User: Which surface does this minibinder cover on its target, a DUF3368 domain-containing protein from Thiothrix?

Target: MNQAIISDSSSLIMVTKLERLDLLINLFPQIYIPQRVAEEITAKEECVAYAVLNHPAFAVIASTDHSLLALLDGTLDYGEAEAITLAQEKQLLLLIDEKKGRKIAKNMGLKIIGLLGVLLLNQRRGHIPTTEALDLLAQIKRMNFRLSTQLESDFLQQLQR

Starting binder: QSAFDRLSPLAKARIKYARVLRREAEFAALRGTEGGAEEAQRLEDEEDAEHFRDFHRNQDRIL

Computed backbone of the complex, before any changes:
């Protein structure tokens, strides 16, 4: 897939503050931001919003399926509901780390990836060395990125390949 | 070709979402049992880890 859609404003903010938008752009020539996620970032992180929304790799889109959106609004937070709706509408890879949203998207048959998956793919494709992937993991953990012990163990094992 | 496969993308999504809600109800019932909250958390973490392994095992087919 050459296109992805962002569900989690926190992960995007984190990557932007690290000045590592390249981690996303290396993998996806076109990255979509749901209108609701763009609103959240703009309201909370003006400098991040400026950097992302003016970057040619990013485009803001809004869902057109109001019935599915309304259904998901009862279960998911504001930005996630639109992200999952758009991923379904346009057959996009969904960048999502929030546990409940991940479970819903996966069971709907959507293709999903999290921030650790982004790091591993960059390492696999030669965009960053293993030592940089480990350093980035440490940095995102200091920024309060949450991951299970099992997921971290699997990531570290995959990096050794 | 099944009757499910002939449904619109939206109809398929709604059926899959209903399946998600049933599974969440099962996990909620488990959490209501003694030791069930820890068990539910472990199962969810295992599911995430398996998805991570599967995704990267199949990376050429996805990207």
């Amino acid at each position: 897939m050459n296109q992805a859609i962002i569900s989690d404003s926190s992960s995007l903010i984190m990557v932007t503050k690290l000045e590592r938008l390249d981690l996303l752009i290396n993998l996806f020539p076109q990255i979509y931001i749901p209108q609701r996620v763009a609103e959240e970032i703009t309201a909370k992180e003006e400098c991040v919003a400026y950097a992302v929304l003016n970057h040619p790799a990013f485009a803001v889109i809004a869902s057109t399926d109001h019935s599915l959106l309304a259904l998901l609004d009862g279960t998911l937070d504001y930005g996630e509901a639109e992200a999952i709706t758009l991923a379904q509408e346009k057959q996009l890879l969904l960048l999502i780390d929030e546990k409940k949203g991940r479970k819903i998207a996966k069971n709907m048959g959507l293709k999903i990836i999290g921030l650790l998956g982004v790091l591993l793919l960059n390492q696999r494709r030669g965009h960053i060395p293993t030592t940089e992937a480990l350093d980035l993991l440490a940095q995102i953990k200091r920024m309060n990125f949450r991951l299970s012990t099992q997921l971290e163990s699997d990531f570290l094992q995959q990096l050794q390949r | 070709q099944s009757a499910f496969d002939r449904l619109s993308p939206l109809a398929k999504a709604r059926i899959k979402y209903a399946r998600v809600l049933r599974r969440e109800a099962e996990f909620a019932a488990l959490r209501g049992t003694e030791g069930g909250a820890e068990e539910a958390q472990r199962l969810e973490d295992e599911e995430d880890a398996e998805h991570f392994r599967d995704f990267h095992r199949n990376q050429d087919r996805i990207l």

Advisor: The binder's first helix lies across the target's Leu68, Leu71, Ile104 and Met108. Its second runs past the target's basic Lys99, Arg102 and Lys103 to a hydrophobic patch around Leu116, Leu121 and Phe155. None of these binders has been made or assayed, so all structures and binding effects are predictions. Each round is compared with the parent sequence, the best design up to that point.

User: What do D48E and H56V do in the second helix?

Advisor: Computed binding goes up, and both mutations enter the parent sequence. The binder's Glu48 keeps the salt bridge that aspartate makes with the target's Arg102. At position 56, histidine lies against the target's Gly117, Leu120 and Leu121, whereas valine meets Gln158. A compact nonpolar side chain may fit better here, though either mutation could account for the gain.

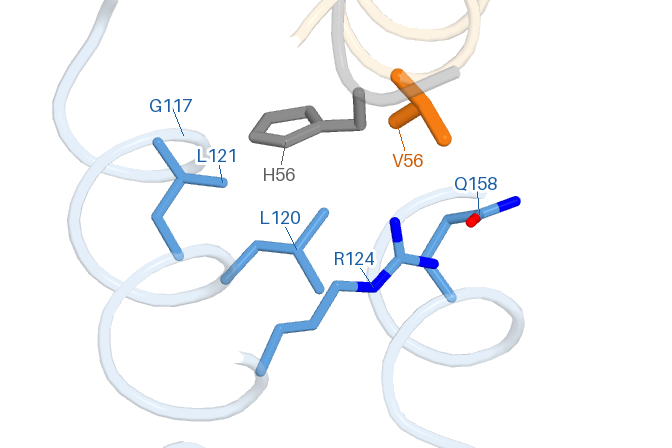
H56V beside the target's Gly117, Leu120, Leu121 and Gln158, with the old side chain gray, the new one orange and target residues blue. Here and below, any dashes link polar atoms that lie close in one sampled model; only those that persist from model to model count as bonds in the text.

User: And E44D, earlier in that helix?

Advisor: Computed binding holds about level, so Glu44 stays. The shorter aspartate preserves the salt bridge to the target's Lys103 and adds one to Lys99. Either acid seems to suit these lysines.

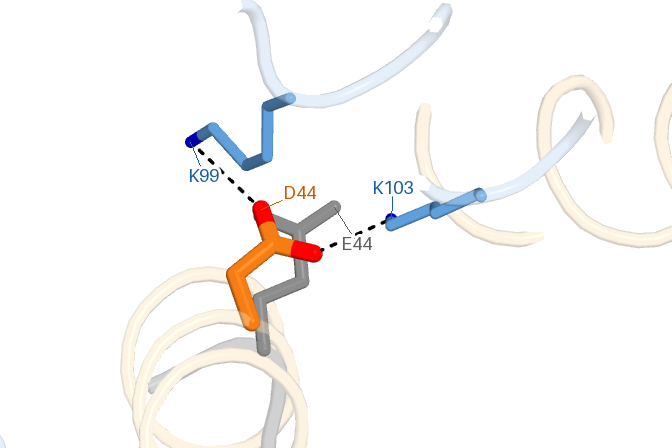
E44D with the target's Lys99 and Lys103.

User: How about L10R with Y17I, in the first helix?

Advisor: The pair sends computed binding up and is carried forward. Binder position 10 trades leucine's contact with the target's Ser67 and Leu68 for an arginine salt bridge to Asp65. At position 17, isoleucine gives up tyrosine's hydrogen bonds to the target's Thr75 and Leu71 backbone, but still touches Leu71 and Leu72 and now meets Met108. The charge pair, the aliphatic fit or both may help.

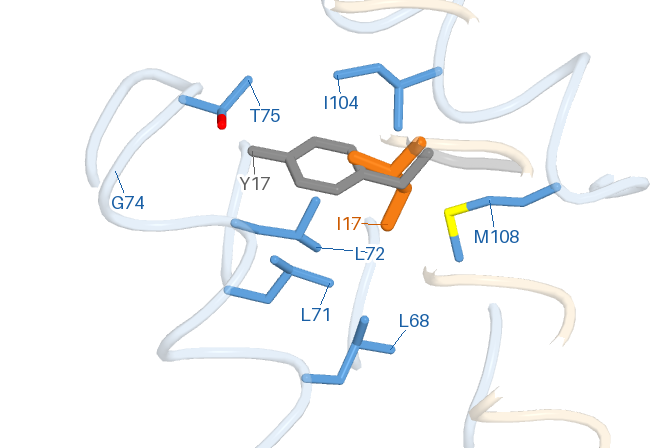
Y17I among the target's Leu71, Leu72, Thr75, Ile104 and Met108.

User: What follows from E44R and R53Q?

Advisor: Computed binding goes down, and neither is kept. The binder's Arg44 loses glutamate's salt bridge to the target's Lys103 and brings a positive charge against Lys99. Further along the second helix, Gln53 only grazes the target's Asp154, with which arginine forms a salt bridge. Losing complementary charges is the likely cost, although each mutation's share is unknown.

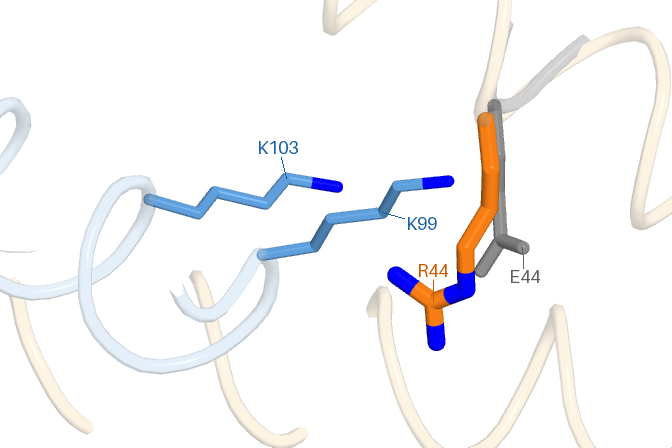
E44R with the target's Lys99 and Lys103.

User: What about I62L, near the binder's C-terminus?

Advisor: There is little change in computed binding, and Ile62 remains. Isoleucine rests on the target's Leu93, while leucine lies against Lys111 and makes a backbone hydrogen bond to Asn2. The exchange appears roughly even.

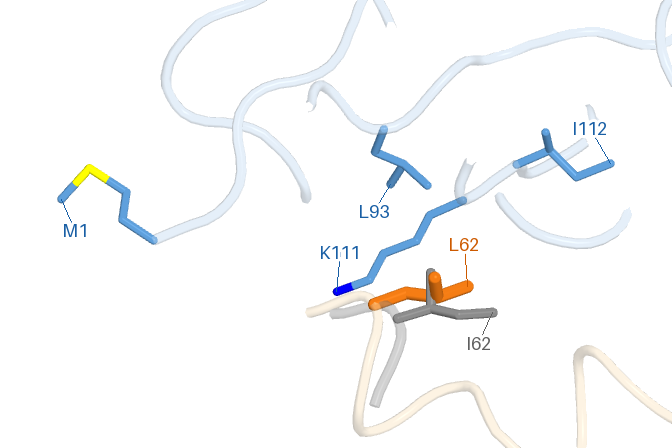
I62L near the target's Met1, Leu93, Lys111 and Ile112.

User: What happens with K16A in the first helix?

Advisor: Computed binding goes up sharply, and Ala16 joins the parent sequence. Lysine touches the target's Asn107 and Met108, and alanine, despite its size, also contacts Ile104. Elsewhere, the binder's Phe4 gains the target's Met108 and its Pro9 gains Gln88, while its Arg10 swaps the Asp65 salt bridge for a hydrogen bond to Ser67. Replacing a long, charged side chain with a methyl group probably lets the helix settle more snugly on this largely nonpolar surface.

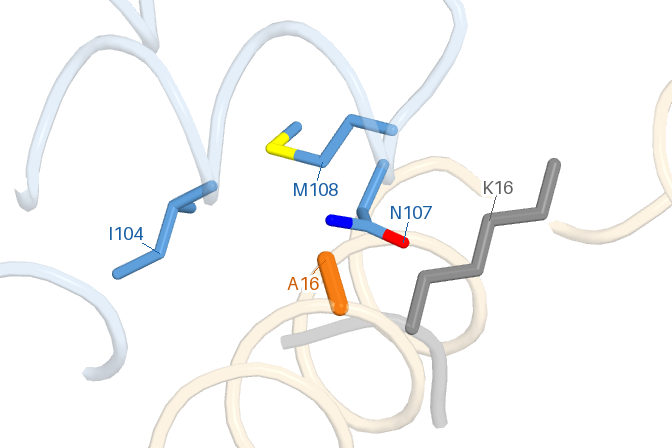
K16A facing the target's Ile104, Asn107 and Met108.

User: And R14Y, close by?

Advisor: It leaves computed binding much the same and is not adopted. The binder's Arg14 leans on the target's Leu71, which tyrosine hardly reaches, so that contact seems to contribute little.

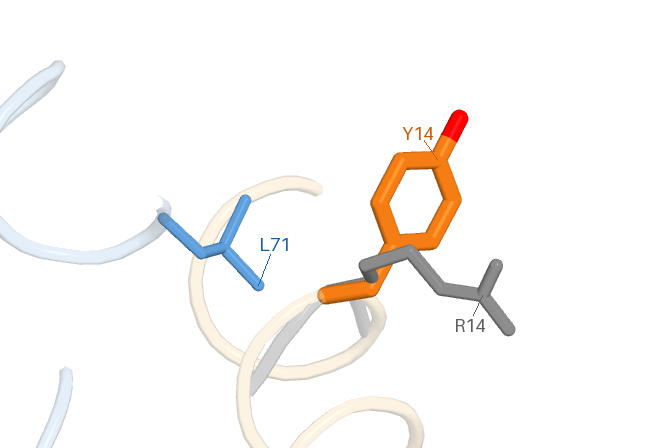
R14Y next to the target's Leu71.

User: Suppose a round combines R14A with A49L?

Advisor: Computed binding scarcely moves, and the parent sequence stands. The binder's Ala14 only brushes the target's Leu71. In the second helix, Leu49 extends alanine's contact with the target's Gln150 to Leu151 and Asp154, but the binder's Phe52 loses touch with Asp154. These effects may be small or may cancel.

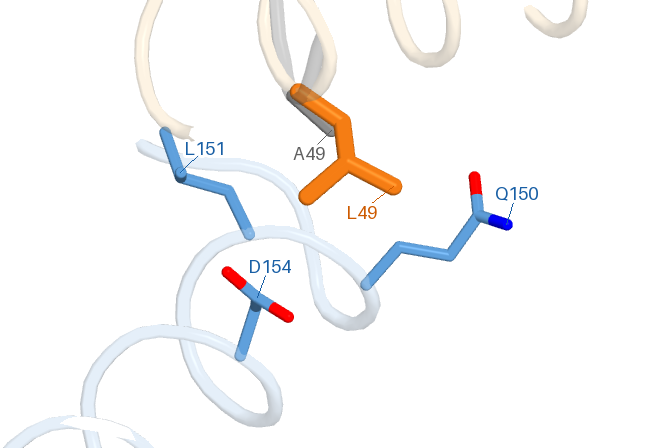
A49L beside the target's Gln150, Leu151 and Asp154.

User: How do K12R and V56N fare?

Advisor: They bring computed binding down and are set aside. The binder's Arg12 forms a hydrogen bond to the target's Gln88, which lysine only skims. Its Asn56 touches the target's Gln158, as valine does. These contacts do not explain the drop, though a polar amide may be poorly suited to a spot near the target's Leu120.

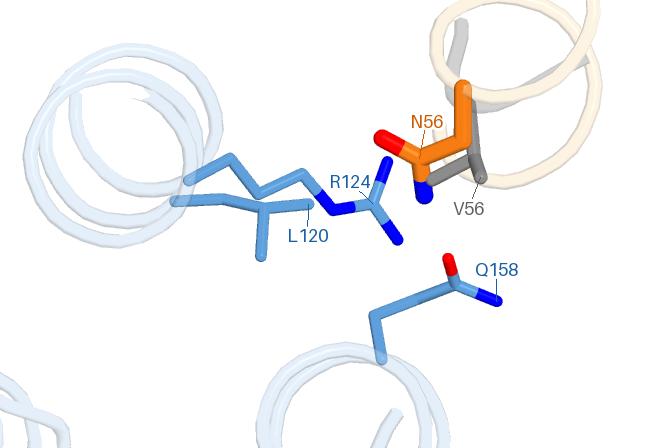
V56N with the target's Leu120, Arg124 and Gln158.

User: What does A16L do?

Advisor: Computed binding goes down, so Ala16 stays. Leucine meets the same target residues, Ile104, Asn107 and Met108, but the binder's Phe4 and Ala13 both lose Met108, and its Arg23 comes near the like-charged Lys103 of the target. Since alanine outranks both leucine and lysine, small size seems to matter more here than simply removing a charge.

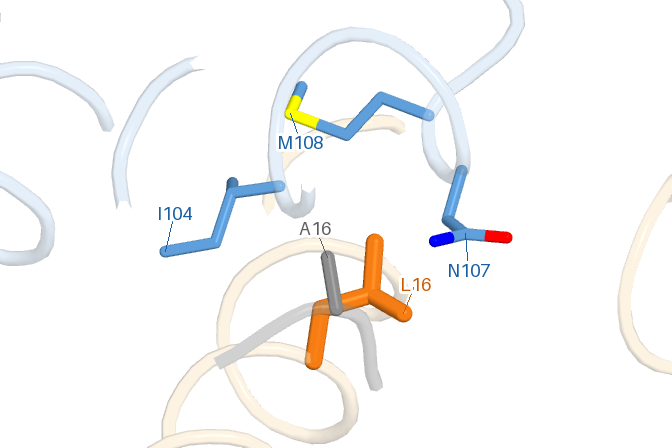
A16L facing the target's Ile104, Asn107 and Met108.

User: And R19H together with F52V?

Advisor: With these, computed binding goes down, and the parent sequence is unchanged. Binder position 19 touches the target's Asn107 either way. In the second helix, Phe52 spans the target's Leu116, Leu151, Asp154 and Phe155, of which valine retains only Leu151. An underfilled hydrophobic pocket is the likelier cause, though this round does not isolate it.

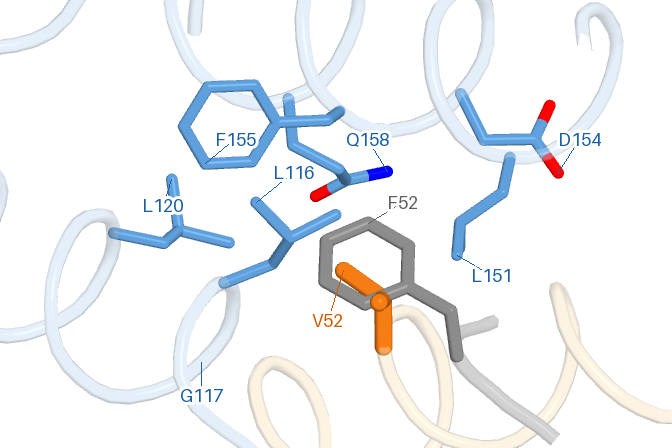
F52V among the target's Leu116, Leu151, Asp154 and Phe155.

User: What about K12R with F52L?

Advisor: This pair also takes computed binding down and is dropped. The binder's Arg12 gains hydrogen bonds to the target's Gln88 and Met108 backbone. Leucine at position 52 holds the target's Leu151, Asp154 and Phe155 but misses Leu116, and the binder's Phe55 and Leu63 lose the target's Leu121 and Phe28, respectively. The pocket may need the reach of an aromatic ring, although K12R, never tried alone, could share the blame.

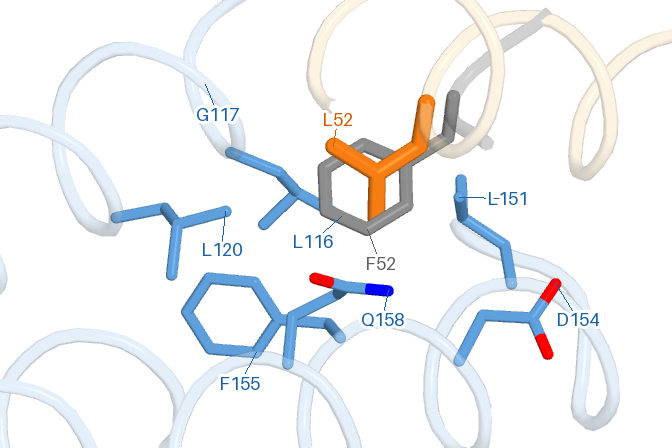
F52L among the target's Leu116, Leu151, Asp154 and Phe155.

User: How does D45T compare?

Advisor: Computed binding is about equal, and Asp45 is retained. In the second helix, aspartate sits against the target's Ser148, while threonine makes only glancing contact with Ser148 and Gln150. Little seems to depend on that contact.

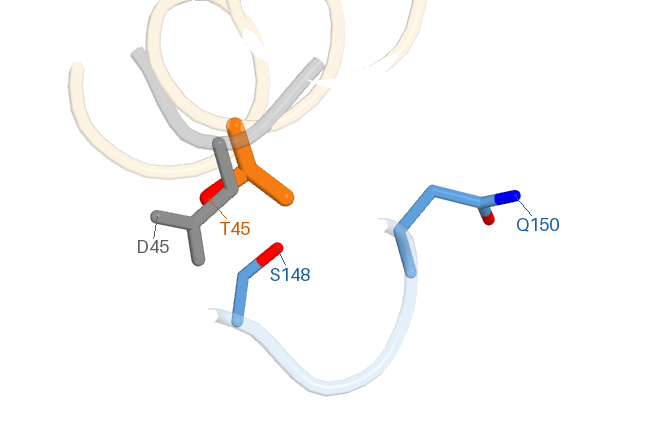
D45T near the target's Ser148 and Gln150.

User: What comes of L21S and L63F?

Advisor: Computed binding stays roughly where it is, so neither goes forward. Position 21 in the binder's first helix has no lasting target contact with either side chain. At the binder's tail, Phe63 keeps leucine's contacts with the target's Phe28 and Leu121 and adds Asn2 and Leu93, with no evident net benefit for the pair.

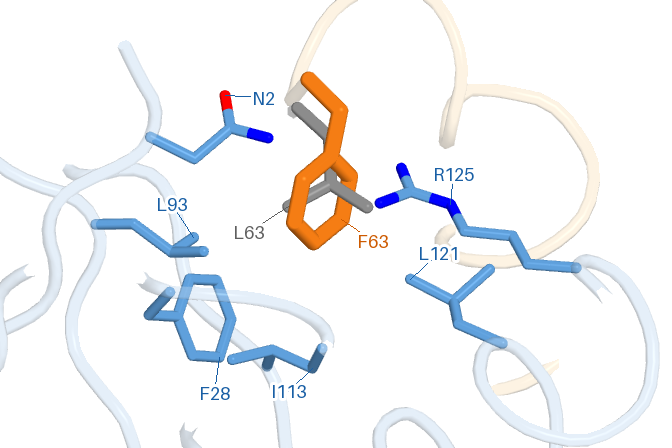
L63F with the target's Asn2, Phe28, Leu93 and Leu121.

User: And Q59R, late in the second helix?

Advisor: No real shift in computed binding follows, and Gln59 stays. Glutamine touches the target's Leu121 and hydrogen-bonds to Arg124, whereas arginine loses both interactions and puts a like charge near Arg124. The binder's Arg10 gains contact with the target's Ser67 and Leu68, but the contacts do not clearly explain this tolerance.

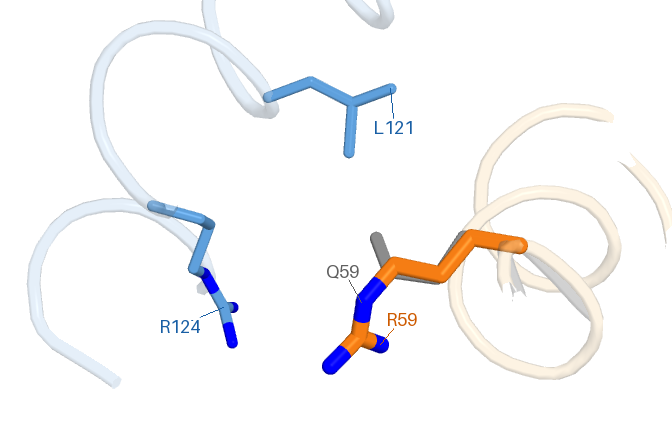
Q59R beside the target's Leu121 and Arg124.

User: What do A13G and E48F do together?

Advisor: They leave computed binding about even and are not kept. The binder's Gly13 has only a faint touch on the target's Met108, where alanine's methyl group rests. Its Phe48 keeps glutamate's contact with the target's Leu151 and adds Arg102. An acid seems dispensable at position 48, though a gain there could mask a loss at 13.

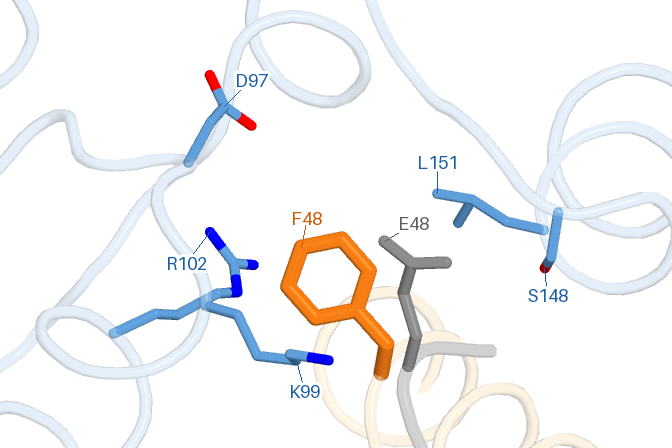
E48F near the target's Lys99, Arg102, Ser148 and Leu151.

User: What about V56Q?

Advisor: Computed binding goes down, so Val56 remains. Glutamine keeps valine's contact with the target's Gln158 and even adds Leu120, so lost contact is not the explanation. Partly burying a polar amide may cost more than it returns, which would also fit the asparagine round.

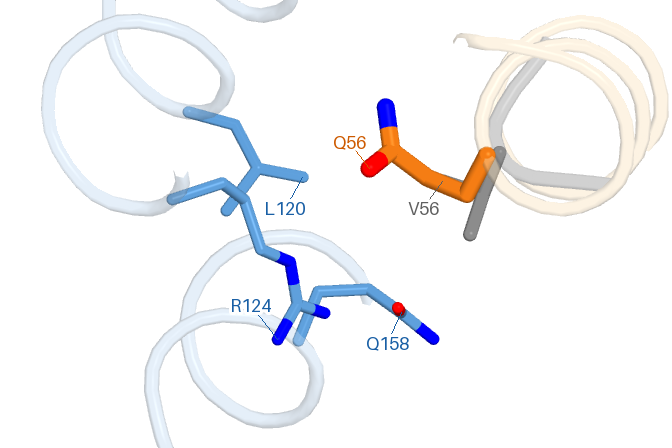
V56Q with the target's Leu120, Arg124 and Gln158.

User: Which design ranks highest overall?

Advisor: The one carrying L10R, K16A, Y17I, D48E and H56V. Its computed binding is far above that of the start, and its interface is predicted with confidence.

Final binder: QSAFDRLSPRAKARIAIARVLRREAEFAALRGTEGGAEEAQRLEDEEEAEHFRDFVRNQDRIL

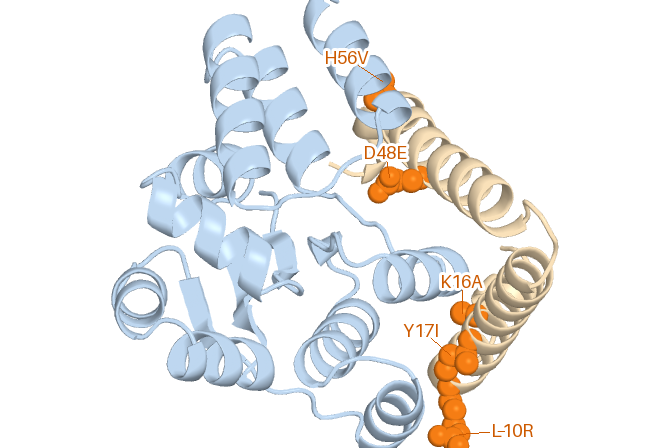
The whole final complex, with the target pale blue, the binder pale orange and side chains that differ from the start as orange spheres.

User: What does this target want from a binder?

Advisor: On the first helix, the predictions most clearly favor a small residue, alanine, at position 16, against the target's Ile104, Asn107 and Met108. The binder's Arg10 and Ile17 are favored as a pair, one making a polar contact and the other an aliphatic one.

On the second helix, they favor phenylalanine at 52, filling the pocket of the target's Leu116, Leu151 and Phe155, and compact, nonpolar valine at 56. They also favor an acid at 44 facing the target's Lys103 and arginine at 53 facing its Asp154, though the case for positions 44, 52 and 53 rests largely on paired mutations. Binder positions 14, 45, 59 and 62 tolerate the substitutions tried.

For predicted binding, the things to avoid are bulk at 16, polar amides at 56 and, less certainly, a smaller aliphatic side chain at 52 or the loss of complementary charges at 44 and 53.